Interviewer: The site has a distinctive proline, set in a loop just after a glycine. It belongs to our target, allophanate hydrolase subunit 2 from Actinomycetes, and the design is an 85-residue minibinder.

Target sequence: MRPTLEVMRTGPLALVQDLGRVGKAAMGVGRSGAADRSSHSLANRLVANPDNLATIEVTLGGMSFRVIGGDVVVAVTGADTDPSINGIPFGTNSIAQVQDGDVVSLGAPRSGLRSYVAVRGGVSVAPVMGSRSFDIMSGIGPKPLRAGDRLPIGPRSPSFPEVEQAPVATISDDVVELKVVPAPVTTGSPIPMP

Starting design: DDAERNVKLQTKSTDDFLAVRFRIPPVEDPELAARVKAYVEEILEVLQEIAPIRERPGQKTVVKGNEVTFAASKDEDVDPDVDFD

Predicted structure:
Amino acid sequence: MRPTLEVMRTGPLALVQDLGRVGKAAMGVGRSGAADRSSHSLANRLVANPDNLATIEVTLGGMSFRVIGGDVVVAVTGADTDPSINGIPFGTNSIAQVQDGDVVSLGAPRSGLRSYVAVRGGVSVAPVMGSRSFDIMSGIGPKPLRAGDRLPIGPRSPSFPEVEQAPVATISDDVVELKVVPAPVTTGSPIPMP
Amino acid sequence: DDAERNVKLQTKSTDDFLAVRFRIPPVEDPELAARVKAYVEEILEVLQEIAPIRERPGQKTVVKGNEVTFAASKDEDVDPDVDFD
Repeated sequence: MRPTLEVMRTGPLALVQDLGRVGKAAMGVGRSGAADRSSHSLANRLVANPDNLATIEVTLGGMSFRVIGGDVVVAVTGADTDPSINGIPFGTNSIAQVQDGDVVSLGAPRSGLRSYVAVRGGVSVAPVMGSRSFDIMSGIGPKPLRAGDRLPIGPRSPSFPEVEQAPVATISDDVVELKVVPAPVTTGSPIPMP
Repeated sequence: DDAERNVKLQTKSTDDFLAVRFRIPPVEDPELAARVKAYVEEILEVLQEIAPIRERPGQKTVVKGNEVTFAASKDEDVDPDVDFD
């Protein structure tokens, strides 16, 4: 079926996070969600996910996982943890193809505090009260990751060619309308960062 | 901000034990030294908050020279003398 991630090490803390639980404050439930929303959203965007899919929030590095049952595309953003595949670095803020059986590792950060690991299709653990985020204060959400956990991956989002490659000028008069896209990338996240 | 790059971190973590060593070379500029100290304190606060989440309620921080070691474990009496190598 779809590949899964097997957690090997978590480092100090590894949590599944999305953008949180909106509209639950009247029930005493905070929004939670990624502490660094910009880095979370960038990781999702790099692997062509919607911003609302879950990522793995890794505090102070030290996480590793193995891909099982197929290949995945991953990105790591946020803290500079020198991410690698089978010991070969691939760089933060970049995408990498990870093959079946490969191990992805984040080292200790040279800078920053939290890293975000996105996988094309999203980390598809069961949501709790409308979100896949773990709320540290209340304990609501998918439990903090432990070695041996297996994380399911969701289906891939469709490609948006007009977002990536739509040259307005090449399609004479008709193309101008084609797509000026309400979709100059309607990701929910402007990414000001390198 | 170069404060973060003046701190070298090593971590050692299992399901019920966590240790982090901060190694801080001498910093001559007093303002940079203050920012380095603030950064280490920020990380220590985060570590104190996250350690109990995974059943590591015992915590201890020790300062020896230019090294600061935070350790947390399931036991209330934490041994911060950790071999990171």

How do they meet?

Designer: That proline, the target's P12, touches the binder's L18 and I50. The binder's second helix also covers target L13 and L60, while its first helix and strand meet the target's P109–G112 loop. All these structures are predicted, and every outcome reflects a computed assessment of the interface rather than a measurement.

Interviewer: What happens when the binder takes E4→A and R54→F?

Designer: The variant ranks far worse and cannot be placed reliably. E4, in the first helix, hydrogen-bonds to the target's G112 backbone, and R54, in the second, to its T10 and L145. Neither new side chain can form such bonds, though either loss could be responsible.

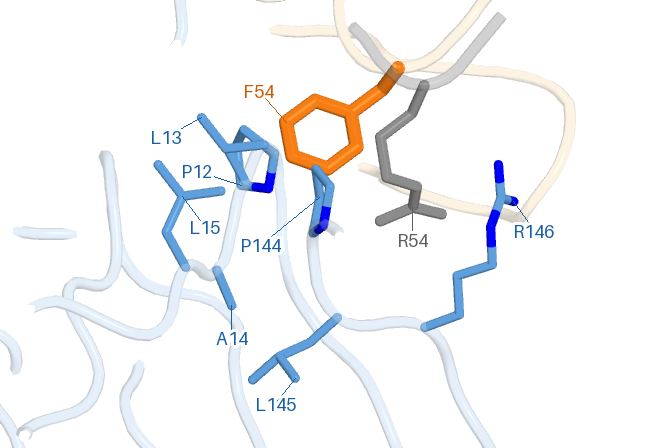
R54→F laid onto the earlier pose near target L13 and L145, with the old side chain gray, the new orange and target residues blue. The close-ups each come from a single predicted structure, whose polar contacts are dashed; the text counts only contacts that most of the models share.

Interviewer: And Y39→M, in the second helix?

Designer: Predicted affinity is lower, so the starting design stays. Tyrosine hydrogen-bonds to the target's G112 backbone, whereas methionine finds no lasting contact. The binder shifts, and its E4 loses hold of G112 too.

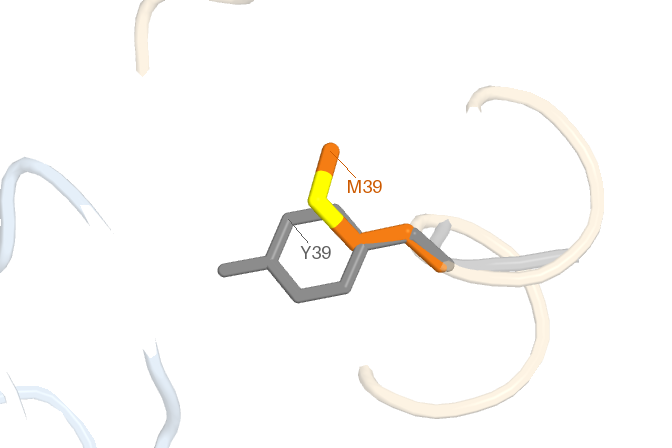
Y39→M, with the old binder laid onto the new pose and no target residue close enough to draw.

Interviewer: How about Y39→H with E49→I, on that same helix?

Designer: This is predicted to boost binding and becomes the best design so far. Histidine also gives up the G112 bond, so that bond seems dispensable. I49 grazes target I136, where glutamate had no steady partner. The pose shifts, and binder L9 gains a backbone hydrogen bond with target R110. Neither mutation can be credited alone.

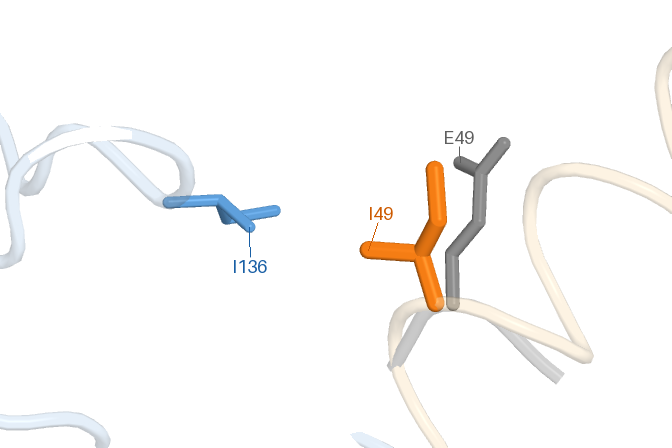
E49→I beside target I136.

Interviewer: What do E4→D, R5→K and V46→T do?

Designer: The ranking is about the same, so they are not kept. In a shifted pose, the shorter D4 loosens contact with target G112, K5 skims target S111 as arginine did, and T46, in the second helix, takes over valine's contact with target L113.

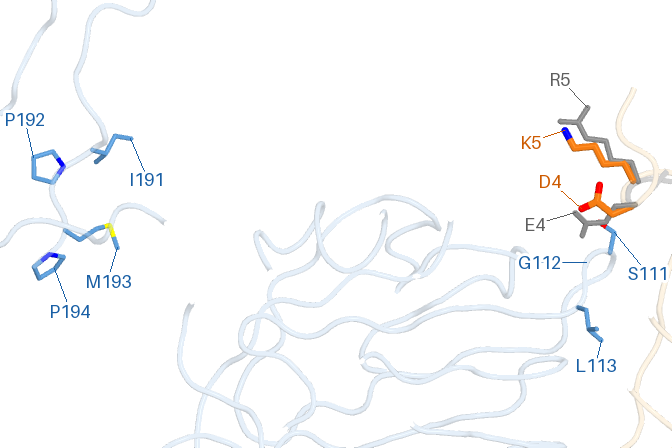
E4→D and R5→K near target S111, G112 and L113.

Interviewer: And T11→S, in the first strand?

Designer: The modelled interaction gets weaker, and threonine stays. It brushes target P12, L60 and A108, while serine, a methyl group smaller, misses P12. A salt bridge from binder E55 to target R146 also disappears. The methyl may fill a small gap.

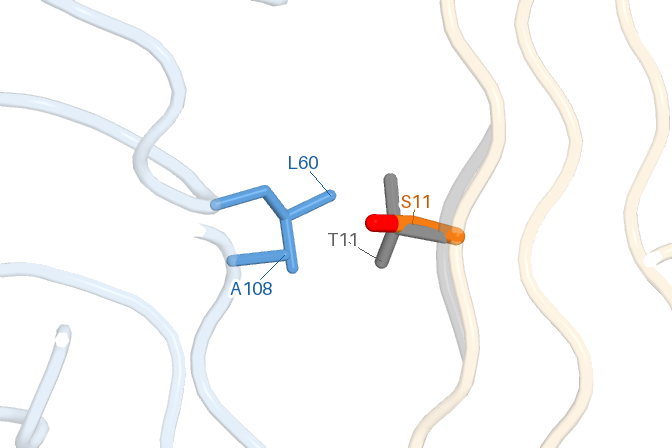
T11→S near target L60 and A108, with the old binder laid onto the new pose.

Interviewer: What about T11→W with E55→Q?

Designer: That ranks far worse, with no dependable pose. Tryptophan may be too big for threonine's space, and neutral glutamine at loop position 55 cannot keep the salt bridge with target R146. The two effects cannot be separated.

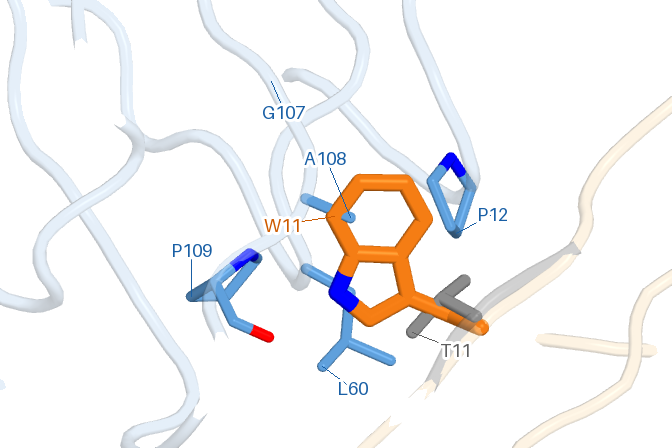
T11→W laid onto the earlier pose near target P12, L60 and A108.

Interviewer: How does S13→K fare, in the first strand?

Designer: It is predicted to bind far worse and is dropped. Serine touches target P12, and lysine reaches G11 too, but the pose shifts. Binder E55 loses its salt bridge to target R146, while E42 gains one to target R114. Perhaps a charge sits poorly against this uncharged turn.

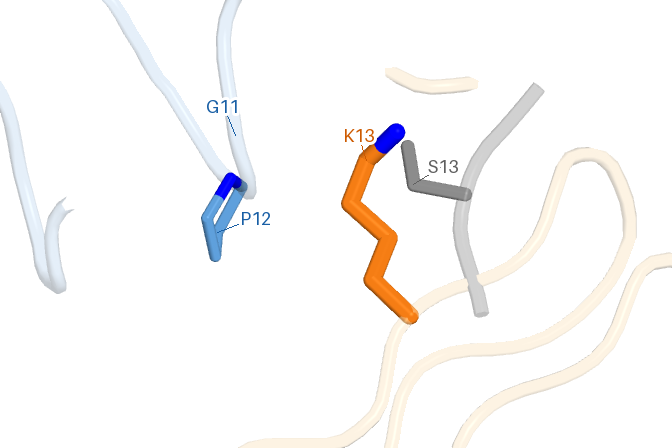
S13→K beside target G11 and P12.

Interviewer: And S13→F?

Designer: Predicted affinity is higher, making this the best design so far. Phenylalanine also covers target G11 and P12, and binder I49 settles against target I136. The salt bridges swap just as with lysine, so they hardly explain the difference. More likely, a flat nonpolar ring suits the glycine backbone and proline ring.

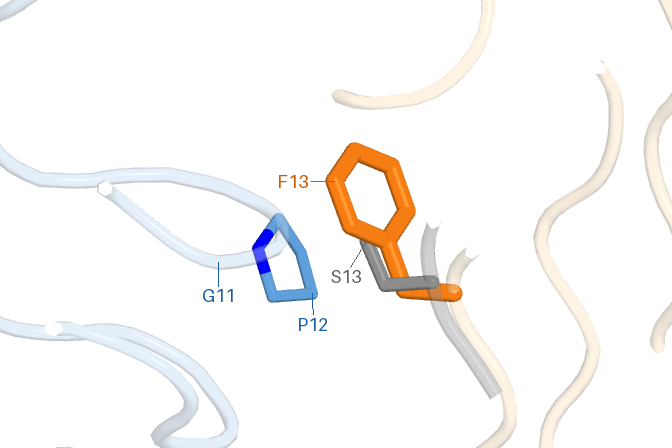
S13→F beside target G11 and P12.

Interviewer: What comes of L9→F with F13→L, in that strand?

Designer: The modelled interaction gets much weaker, so both are discarded. Position 9 loses its backbone bond to target R110 and moves from S111 to G112 and L113. Leucine at 13 keeps target P12 but not G11, and binder L18 leaves P12. Either mutation could drive this shift.

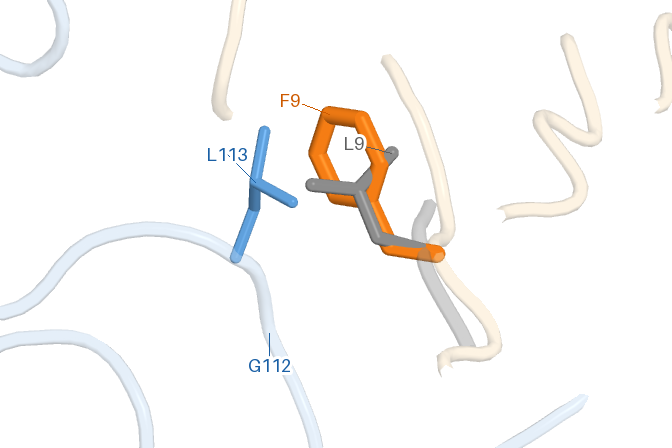
L9→F near target G112 and L113, with the old binder laid onto the new pose.

Interviewer: And E42→D with I50→W, in the second helix?

Designer: They are predicted to diminish binding greatly. The shorter aspartate loses the salt bridge to target R114. Tryptophan abandons the target's P12 and T59, keeps L13, and spreads toward L15, F134, I136 and P144. Touching more surface need not mean fitting better.

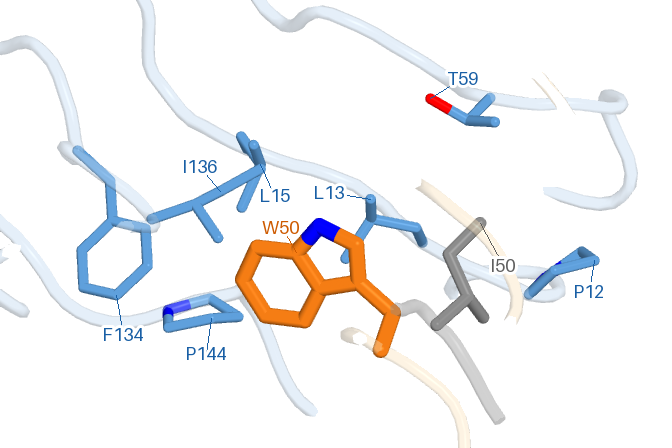
I50→W among target P12, L13, T59, F134 and I136.

Interviewer: What about V7→Y, in a loop, with L47→V?

Designer: Predicted binding is essentially unchanged, and neither is kept. Valine at 7 only skims target R110 and S111, whereas tyrosine rests on S111 and hydrogen-bonds to the G112 backbone. Helix position 47 still grazes target L60. Losing the E42 salt bridge and I49 contact may offset the gains.

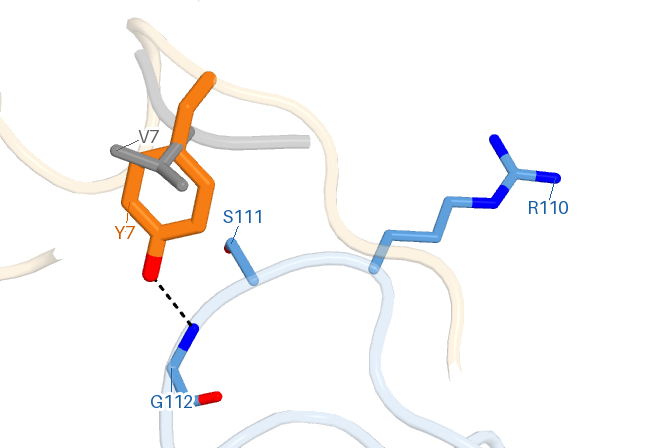
V7→Y near target R110, S111 and G112, with the old binder laid onto the new pose.

Interviewer: And E4→R with L9→I?

Designer: This variant ranks far worse. Arginine reverses the charge and loosens contact with target G112, and binder E42 loses its salt bridge. Isoleucine keeps the backbone bond to target R110 and the S111 contact, so the contacts only partly explain such a drop.

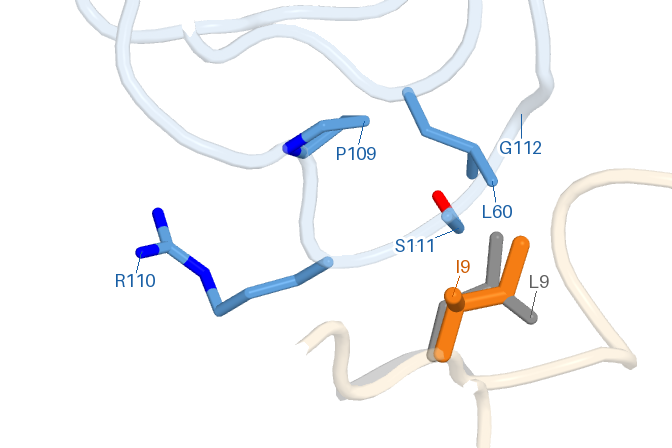
L9→I near target R110, S111 and G112.

Interviewer: How do E4→D, V46→T and R56→F fare together?

Designer: The variant is predicted to bind better and becomes the best design so far. D4 stays against target G112. T46 keeps valine's contact with target L113 while its hydroxyl adds a hydrogen bond to R114. Loop position 56 has no steady contact before or after. That new bond may help, but D4 and T46 brought no gain in an earlier combination, so the credit is uncertain.

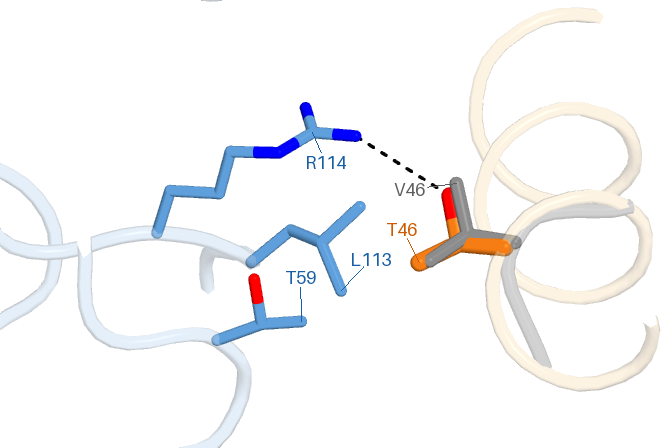
V46→T beside target T59, L113 and R114.

Interviewer: What about L9→K, I50→W and I53→V?

Designer: They rank far worse, and the prediction cannot settle on a pose. All replace nonpolar contact residues: L9 at target S111, I50 at target P12, L13 and T59, and I53 at target L13. Both variants with W50 fare badly, though neither isolates it.

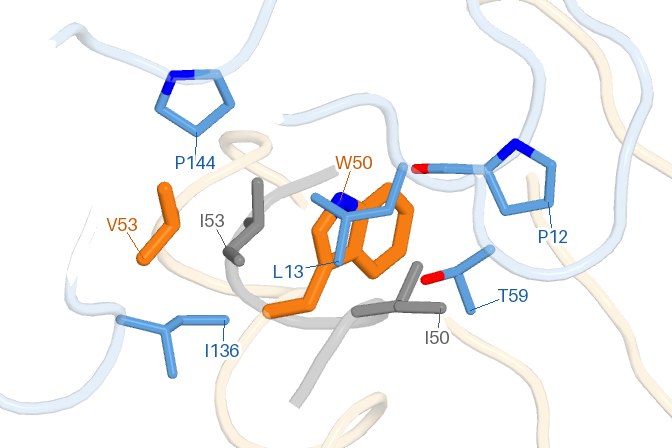
I50→W and I53→V near target P12, L13 and T59.

Interviewer: And V7→T, V20→K and L47→F?

Designer: The ranking is much worse, with no trustworthy placement. V7 brushes target R110 and S111, while V20, in the second strand, and L47 brush target L60. A charge or bulky ring beside that leucine might disturb the interface or the binder's own fold.

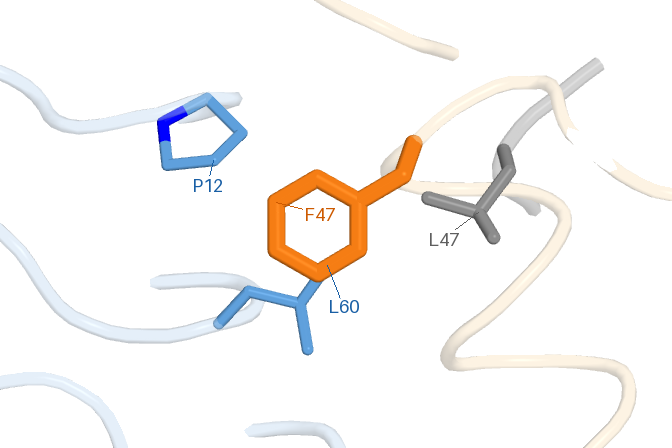
L47→F laid onto the earlier pose near target P12 and L60.

Interviewer: What does I43→V do, in the second helix?

Designer: Predicted affinity holds about level, and isoleucine stays. Both side chains lie against target L113, so the extra carbon seems unnecessary.

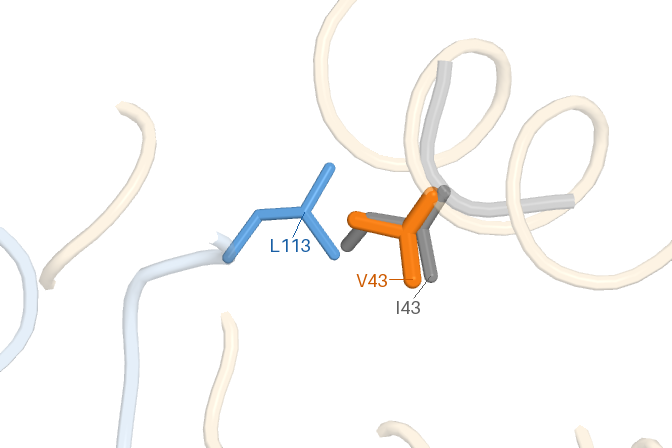
I43→V beside target L113.

Interviewer: And L18→F with I53→F?

Designer: The modelled interaction is much weaker. F18, in the second strand, keeps target P12 and adds L60, while F53 leaves target L13 for F134 and I136. Crowding or the lost L13 contact could be responsible.

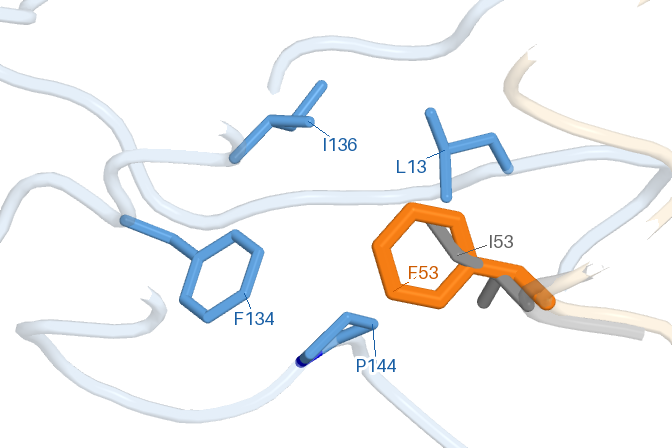
I53→F among target L13, F134, I136 and P144.

Interviewer: Which design is best overall?

Designer: The one carrying E4→D, S13→F, Y39→H, V46→T, E49→I and R56→F. It ranks far better than the start, and its interface is confidently predicted.

Final design: DDADRNVKLQTKFTDDFLAVRFRIPPVEDPELAARVKAHVEEILETLQIIAPIREFPGQKTVVKGNEVTFAASKDEDVDPDVDFD

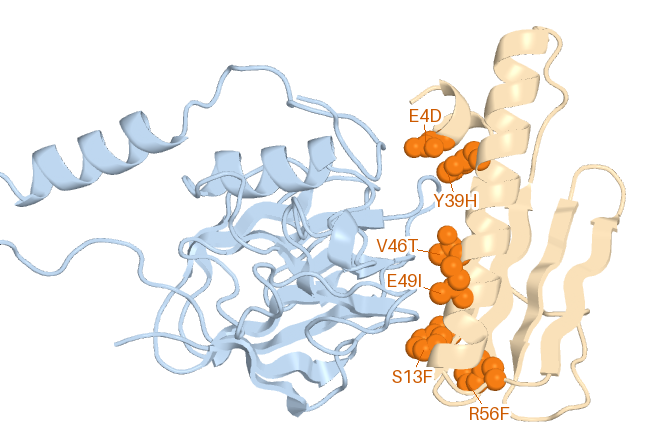
The final complex, with the target pale blue, the binder pale orange and changed side chains as orange spheres.

Interviewer: So what does this target want from a binder?

Designer: The predictions favor nonpolar cover for the target's G11, P12 and L13: an aromatic ring at binder position 13, and medium aliphatic side chains at 18, 50 and 53. The best design also sets I49 against target I136, and isoleucine or valine at 43 serves target L113.

Around that patch, the favored arrangement has binder L9 backbone-bonded to target R110, an acidic residue at 4 beside target G112, E42 and T46 engaging target R114, and R54 bonded to target T10.

The predictions argue against lysine at binder position 13 and serine at 11. Large rings at 9, 11, 18, 47, 50, 53 or 54 also look risky, though each appears only alongside other mutations.